Designing a nanobody against elongation factor 1-beta

The target is elongation factor 1-beta from Archaeoglobus fulgidus: MGSVMMKIRVMPSDVDVDLNEVLEKIKNIQMEGVEIRDSAIQPIAFGLKAIVLMAVMPDMEGIGDRYIEEIGKIEGVESVEIEDMELL

The starting nanobody, numbered sequentially along its chain, is: ELQLVESGGGLVQAGGSLTVSCAASGFTLSGNFVGWSRQAPGKERELVAAIKAGGKAYYADTVKGRFTISRDNAKNTLYLQMNSLKPEDTAMYYCAKDRFTFDSFSWYWGQGTQVTVSG

In silico complex, binder last:
């Protein structure tokens, strides 16, 4: 069974959202097989910042969509975007 | 295919107004962070306005109070209304969509539309 690496951006609802708290909540998402390999808080523009994630998960139908959906439920998250997906 | 096509540029006198438009395809404006940059001859490109998926708009200090960014989600079109134009606003204006990687943030641009402010 292969793995997929997903590069994900988590955009906050406003500049005043505590992205460290959001990141901790992301790390606490319990989904079997999903592992965050790296994360960062990336400046964007106009004082706005986003979380960028490098996450690895099983190459299984629907697991990526469910992970994105769980991240989107976190308070302060406006949108979750996939930059790239790579088979490992 | 992602495409950004700007239009509406032209010659306008100082103190005047102009609206530029950007037709987007290959993605939806309402779900993305999009904006406008400009580049005058011999100058670096400057992001002047942007609007997030949730609708909040941001402006550079150089244009705040004079420029208004907006979008028409039904037409997938982004607008920049420019009022109280100054000769220093003369530039090629580019529609922009964010592009991120884990290591860096950047923008996709269109071909641009020329705005020239005389007087």
């Amino acid at each position: 069974m292969g793995s997929v690496m997903m590069k994900i951006r988590v955009m906050p609802s406003d500049v005043d959202v505590d992205l460290n708290e959001v990141l901790e909540k992301i790390k606490n998402i319990q989904m079997e097989g999903v592992e965050i390999r790296d994360s960062a808080i990336q400046p964007i523009a106009f004082g706005l910042k986003a979380i960028v994630l490098m996450a690895v998960m099983p190459d299984m139908e629907g697991i990526g969509d469910r992970y994105i959906e769980e991240i989107g439920k976190i308070e302060g998250v406006e949108s979750v975007e996939i930059e790239d997906m790579e088979l490992l | 295919e992602l495409q950004l096509v700007e239009s509406g540029g032209g010659l306008v006198q100082a103190g005047g107004s102009l609206t530029v438009s950007c037709a987007a395809s290959g993605f939806t404006l309402s779900g993305n962070f999009v904006g406008w940059s400009r580049q005058a001859p011999g100058k670096e490109r400057e992001l002047v306005a942007a609007i997030k998926a949730g609708g909040k708009a941001y402006y550079a200090d150089t244009v705040k109070g004079r420029f208004t960014i907006s979008r028409d989600n039904a037409k997938n079109t982004l607008y920049l209304q420019m009022n109280s134009l100054k000769p220093e606003d003369t530039a090629m204006y580019y529609c922009a969509k964010d592009r991120f990687t884990f290591d860096s943030f950047s923008w996709y641009w269109g071909q641009g539309t020329q705005v020239t402010v005389s007087g």

All structures and binding effects here come from computation, not measurement.

The first design makes Lys52Leu, Asp98Asn and Phe100Trp. The nanobody's Lys52 and Asp98 form salt bridges with target Glu78 and Arg9 respectively, while its Phe100 lies against target Ile8, Arg9, Val52 and Glu83. Which way does binding move? Probably nowhere: the prediction is about level, so the starting nanobody remains the current lead. Both bridges go, though Asn98 hydrogen-bonds to target Arg9, and Trp100 keeps the old ring's neighbours. Gains and losses may cancel.

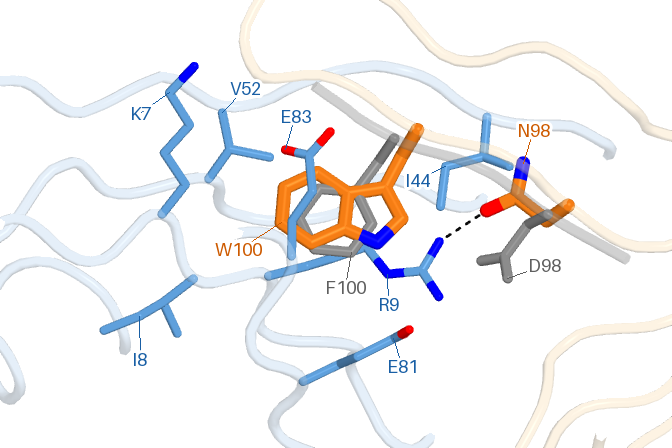
Phe100Trp and Asp98Asn near target Arg9 and Glu83, with old side chains gray, new ones orange and target residues blue. Each close-up shows one of several predicted models, with close polar atoms joined by dashes; the description keeps to bonds found in a majority of the models.

Take Lys52Leu alone, in CDR2. Besides its salt bridge, the lysine touches target Leu48 and bonds to the target's Ser13 backbone. Does binding go down? No, it is predicted to rise, and this design becomes the current lead. Leu52 keeps only target Leu48, while binder Tyr58 gains target Val15. The contacts hardly explain this, but leucine may cost less to bury than a charge.

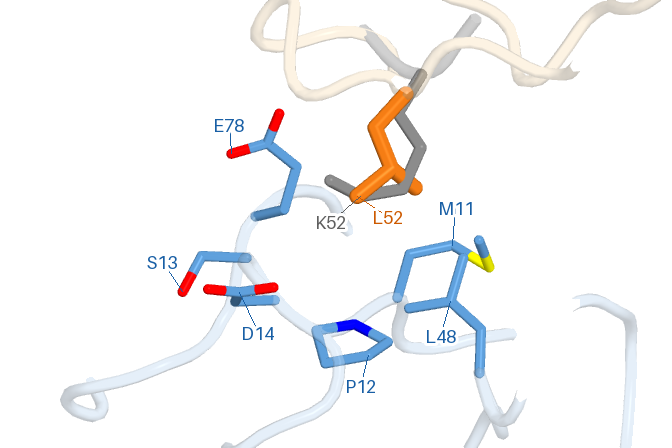
Lys52Leu beside target Ser13, Leu48 and Glu78.

Now consider Phe100Trp, Phe102Tyr and Phe105Ser in CDR3. The old rings rest on the target's strands, respectively around Arg9, around Asp38 and Val52, and on Ile44. How does this design compare with the current lead? It is predicted to outperform it, and all three mutations carry forward. Trp100 adds target Ile82 and a hydrogen bond to Glu81, Tyr102 bonds to target Asp38, Ser39 and Glu83, and Ser105 meets target Gln42. Rings with polar groups plausibly suit this acid-edged patch, though no single mutation can be credited here.

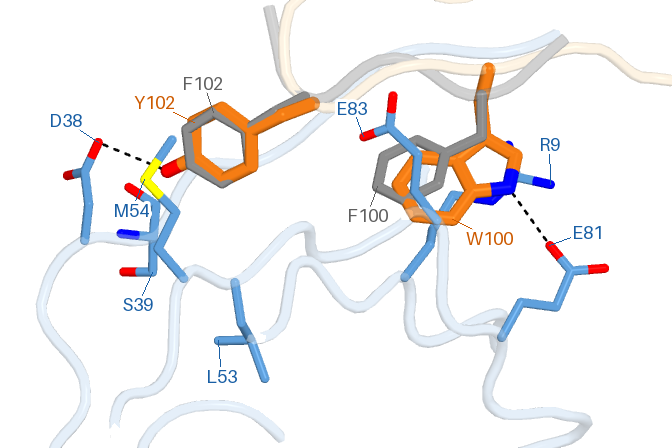
Phe102Tyr and Phe100Trp with target Asp38, Ser39 and Glu81.

Binder Tyr58 hydrogen-bonds to target Asp14 and Val15 and leans on Phe46. Binder Arg99 has no steady partner, and the backbone of binder Ser104 bonds to target Gln42. If Tyr58Phe, Arg99Gln and Ser104Gly were the only differences, would binding remain the same? Yes, roughly, in the prediction, so the current lead stands. Phe58 retains target Val15 and Phe46, while Gly104 only grazes target Gln42. The hydroxyl of Tyr58 may be dispensable.

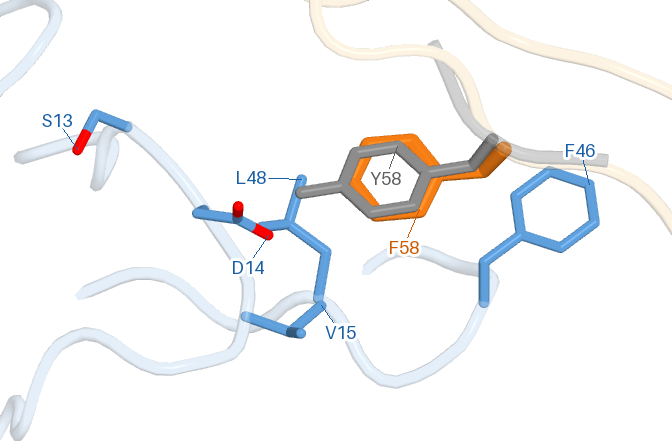
Tyr58Phe beside target Asp14, Val15 and Phe46.

Suppose the current lead acquires Phe33Ile, Tyr58Ile and Trp100Asn. Phe33, in CDR1, covers target Met11, Ile44 and Leu48, while the other rings meet target Phe46 and the Arg9 patch. Where does binding go? Far downward, the prediction says, and the design is dropped. No reliable bound arrangement emerges, so there are no contacts to interpret. Losing three rings probably removes too much packing surface.

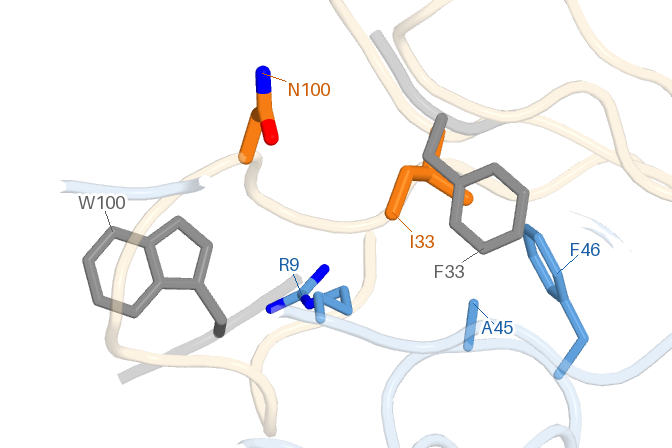
Trp100Asn and Phe33Ile near target Arg9, Ala45 and Phe46, with the old binder laid onto the new pose.

Next come Phe33Val, Trp100His and Ser105Gln, replacing two of those rings and the serine beside target Gln42. Does binding fall? Yes, predicted binding falls steeply, and the current lead stays. Again the nanobody cannot be placed with confidence. Smaller side chains at binder positions 33 and 100 are a shared suspect, although neither is isolated.

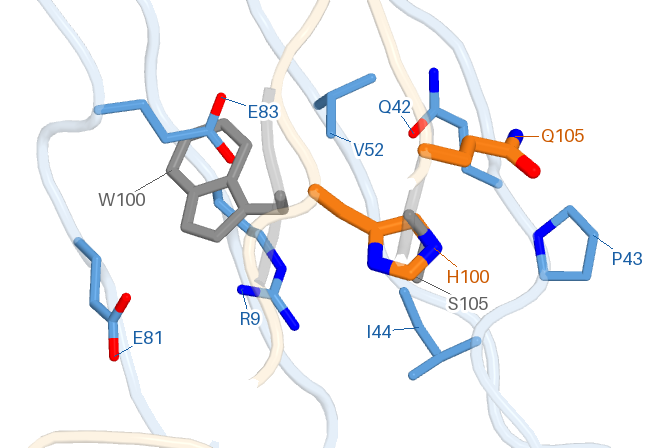
Trp100His and Ser105Gln near target Arg9, Gln42 and Glu81.

Tyr58Trp enlarges the ring that meets target Asp14, Val15 and Phe46. How does it measure up? It is expected to roughly match the current lead, and is not kept. Trp58 touches those three residues and target Leu48 without the tyrosine's hydrogen bonds, suggesting that aromatic packing is enough here.

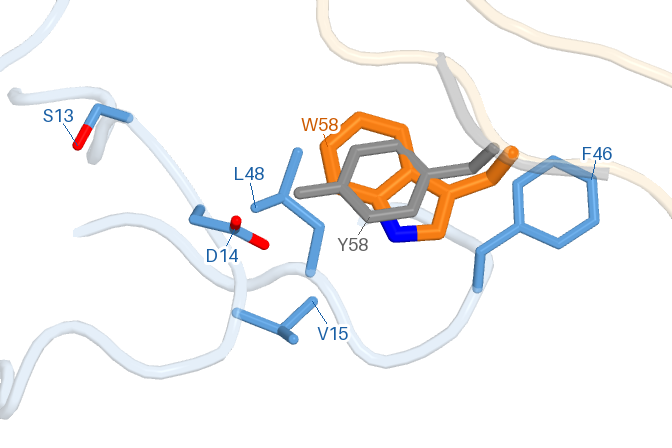
Tyr58Trp among target Asp14, Val15, Phe46 and Leu48.

Gly54Val, Tyr58Met and Trp100Tyr alter a glycine whose backbone bonds to target Glu78 and the rings on target Phe46 and Glu81. Would binding hold steady? No, a large drop is predicted, and the design is set aside. Val54 touches target Glu78 without that bond, Met58 retains only target Phe46, and Tyr100 bonds to target Ile8 but loses Glu81 and Ile82. Any of these losses could contribute.

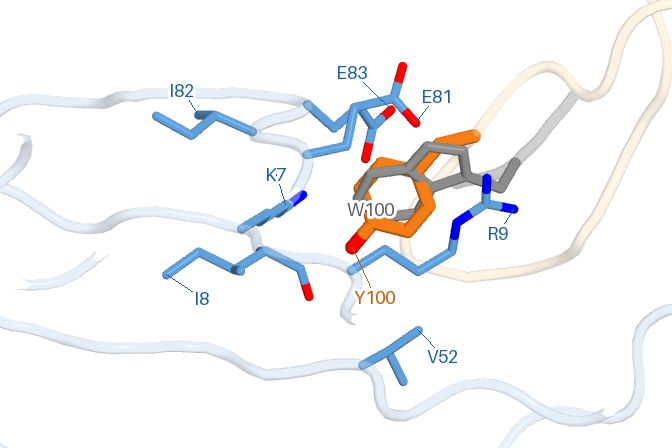
Trp100Tyr with target Ile8, Glu81 and Ile82.

Imagine Ser104Gly by itself, where the binder's backbone bonds to target Gln42. Which direction does binding take? Downward, by prediction, so serine stays. Gly104 scarcely reaches target Gln42, and binder Trp100 loses target Glu81 and Ile82. Glycine may loosen the loop, a cost that its companion mutations perhaps masked earlier.

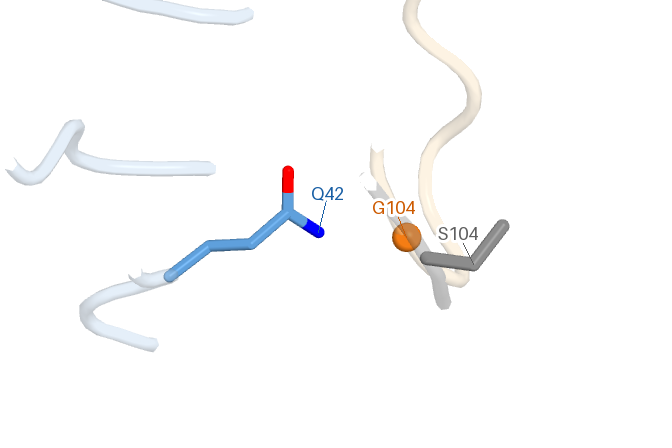
Ser104Gly beside target Gln42.

Phe33Ile, Ala53Tyr and Gly54Asn change the ring over target Met11, Ile44 and Leu48 and two residues whose backbones bond to target Glu78. Does binding weaken? Yes, greatly, as modelled, and none is kept. Ile33 misses target Leu48, while Tyr53 and Asn54 bond to the backbones of target Pro12 and Ser13 instead of Glu78. The new bonds apparently cannot repay what is lost.

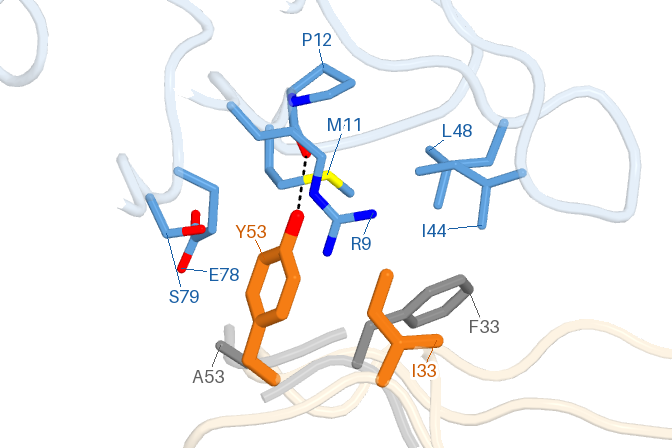
Phe33Ile and Ala53Tyr near target Met11, Pro12, Leu48 and Glu78.

Consider Leu52Trp, Lys56Arg and Tyr58Asp, at residues touching target Leu48, Asp14 and Phe46 respectively. How does this design fare against the current lead? It is predicted to fall far short and is discarded. Trp52 spreads over target Ser13 to Val15, and Arg56 forms a salt bridge with target Asp14, but Asp58 keeps only target Phe46. Trading a ring for a negative charge near the target's Asp14 may be costly.

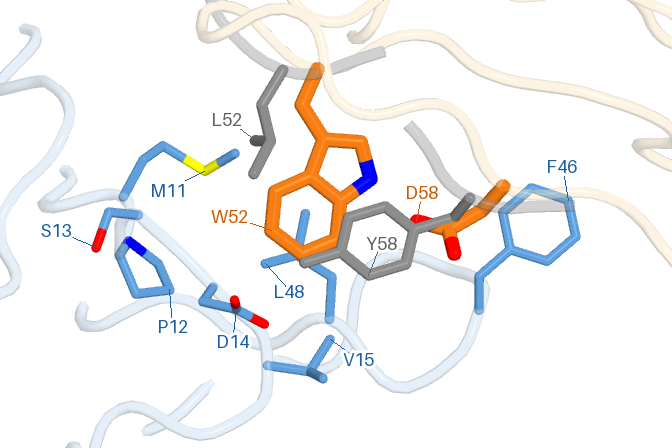
Leu52Trp and Tyr58Asp near target Asp14, Val15 and Phe46.

Binder Tyr102 covers target Val52, Leu53 and Met54 and bonds to target Asp38, Ser39 and Glu83. With Tyr102Asn as the sole difference, would binding be unchanged? No, computed binding drops sharply, so tyrosine stays. Asn102 bonds only to target Lys7. A short amide seems unable to replace a ring lying across this hydrophobic strand.

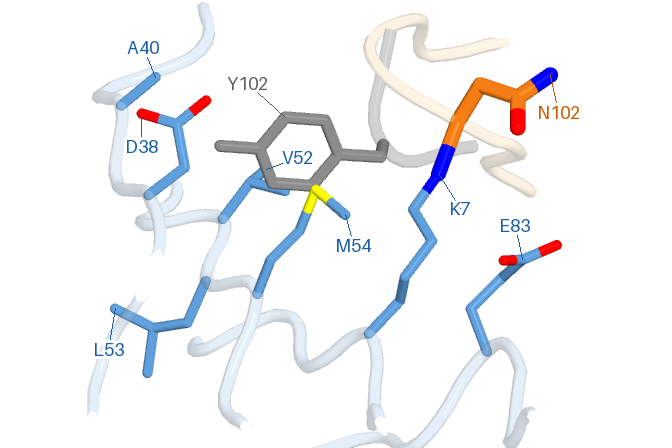
Tyr102Asn with target Lys7, Asp38, Val52 and Met54.

Suppose we make Ala53Val, Tyr58Phe and Asp98Asn. The alanine meets target Glu78, the tyrosine meets target Asp14, Val15 and Phe46, and the aspartate pairs with target Arg9 close to Glu81. Which way does binding shift? Upward, the prediction says, making this the current lead. Val53 keeps target Glu78, Phe58 keeps target Val15 and Phe46, and Asn98 hydrogen-bonds to target Arg9. Relief of repulsion from target Glu81 may help, but Asp98Asn is never tested alone and also appears in the level first design.

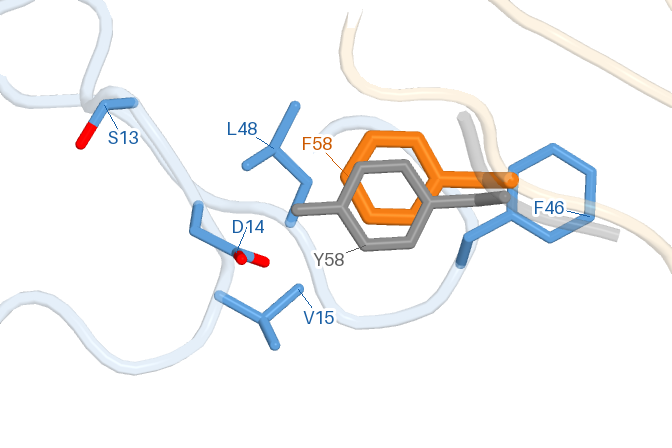
Tyr58Phe with target Asp14, Val15 and Phe46.

Now take Trp100Tyr alone. The tryptophan spans target Ile8, Arg9, Val52 and Glu81 to Glu83. Does binding decline? Yes, by a wide predicted margin, so tryptophan remains. Tyr100 bonds to the backbones of target Ile82 and Glu83 but leaves target Ile8 and Val52. The broad indole probably bridges these strands better.

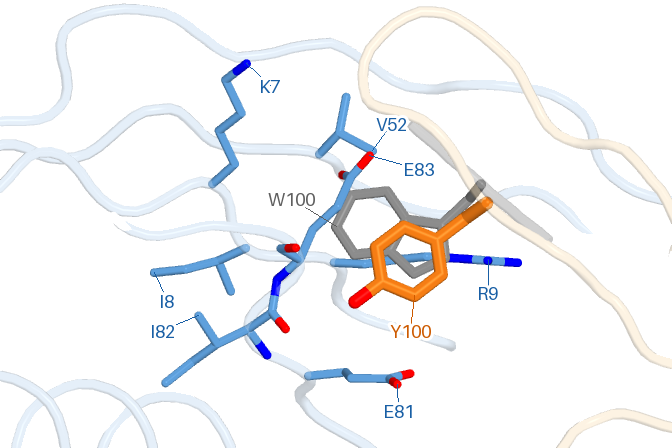
Trp100Tyr among target Ile8, Val52, Ile82 and Glu83.

Leu52Trp, Ser104Gln and Ser105Asn replace a leucine on target Ser13 and Leu48 and two serines at target Gln42. How does the design compare? It is expected to underperform the current lead, which stays. Trp52 and Asn105 gain bonds to target Pro12 and Arg9 respectively, but Gln104 merely brushes target Gln42, and binder Phe33 loses target Met11 and Leu48. The tryptophan now touches both and may be displacing that ring.

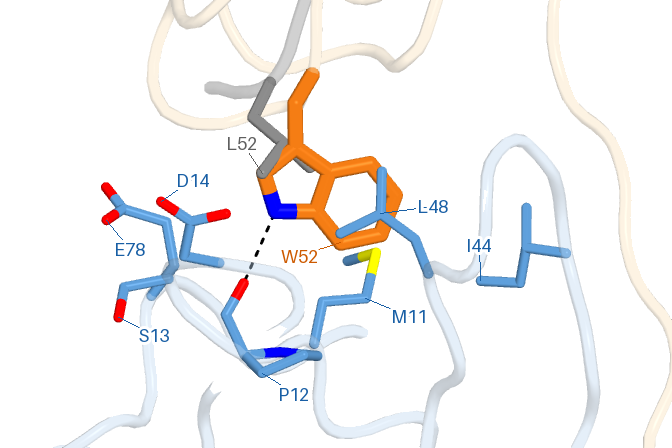
Leu52Trp beside target Met11, Pro12 and Leu48.

Binder Ser105 rests against target Gln42 and Ile44. If Ser105Tyr were the only change, would binding stay level? No, it is predicted to fall steeply, and serine is retained. Tyr105 keeps both neighbours and adds a bond to the target's Ile44 backbone, while binder Val53 and Trp100 lose packing on target Glu78 and Ile82. These contacts do not readily explain so large a drop, though the bulk may shift the binder.

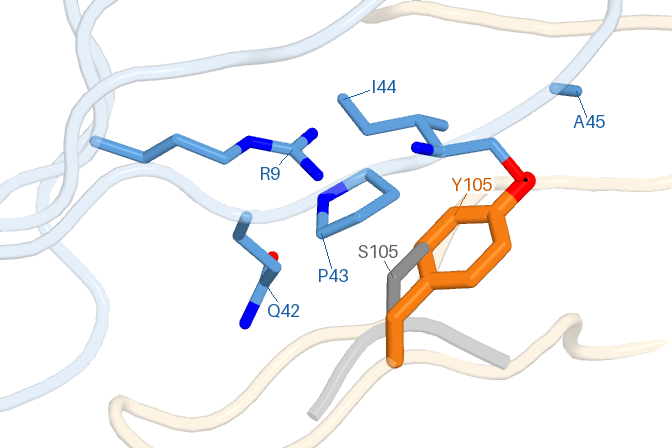
Ser105Tyr beside target Gln42, Pro43 and Ile44.

The best design overall, predicted to bind far better than the start and with a confidently modelled interface, carries Lys52Leu, Ala53Val, Tyr58Phe, Asp98Asn, Phe100Trp, Phe102Tyr and Phe105Ser: ELQLVESGGGLVQAGGSLTVSCAASGFTLSGNFVGWSRQAPGKERELVAAILVGGKAFYADTVKGRFTISRDNAKNTLYLQMNSLKPEDTAMYYCAKNRWTYDSSSWYWGQGTQVTVSG

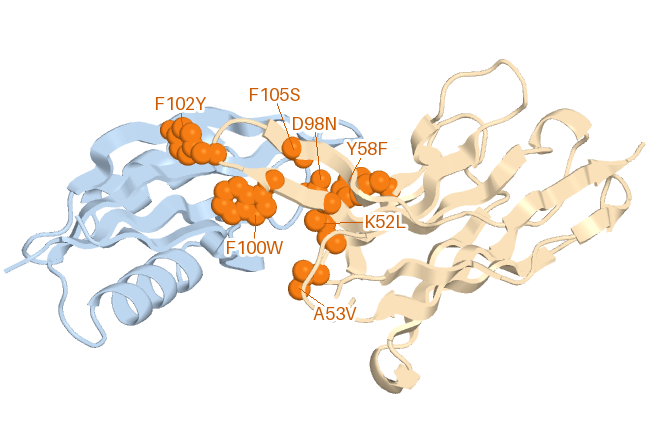
The final complex, with the target pale blue, the binder pale orange and side chains that differ from the start as orange spheres.

What, then, does this target want? The predictions favor tryptophan at binder position 100 and tyrosine at 102, covering the target's strands while bonding to its Glu81 and Asp38. They favor keeping binder Phe33 over target Met11, Ile44 and Leu48, leucine at binder position 52, and an aromatic ring at 58 against target Val15 and Phe46. Around these, the best model has the backbone of binder residues 53 and 54 bonding to target Glu78, a neutral Asn98 facing target Arg9, and small serines at 104 and 105 beside target Gln42.

The predictions disfavor smaller side chains at binder positions 100 and 102, glycine at 104 and tyrosine at 105. Less certainly, since these come only in combinations, they disfavor losing the rings at 33 and 58 or placing tryptophan at 52. New hydrogen bonds seldom appear to make up for lost aromatic packing.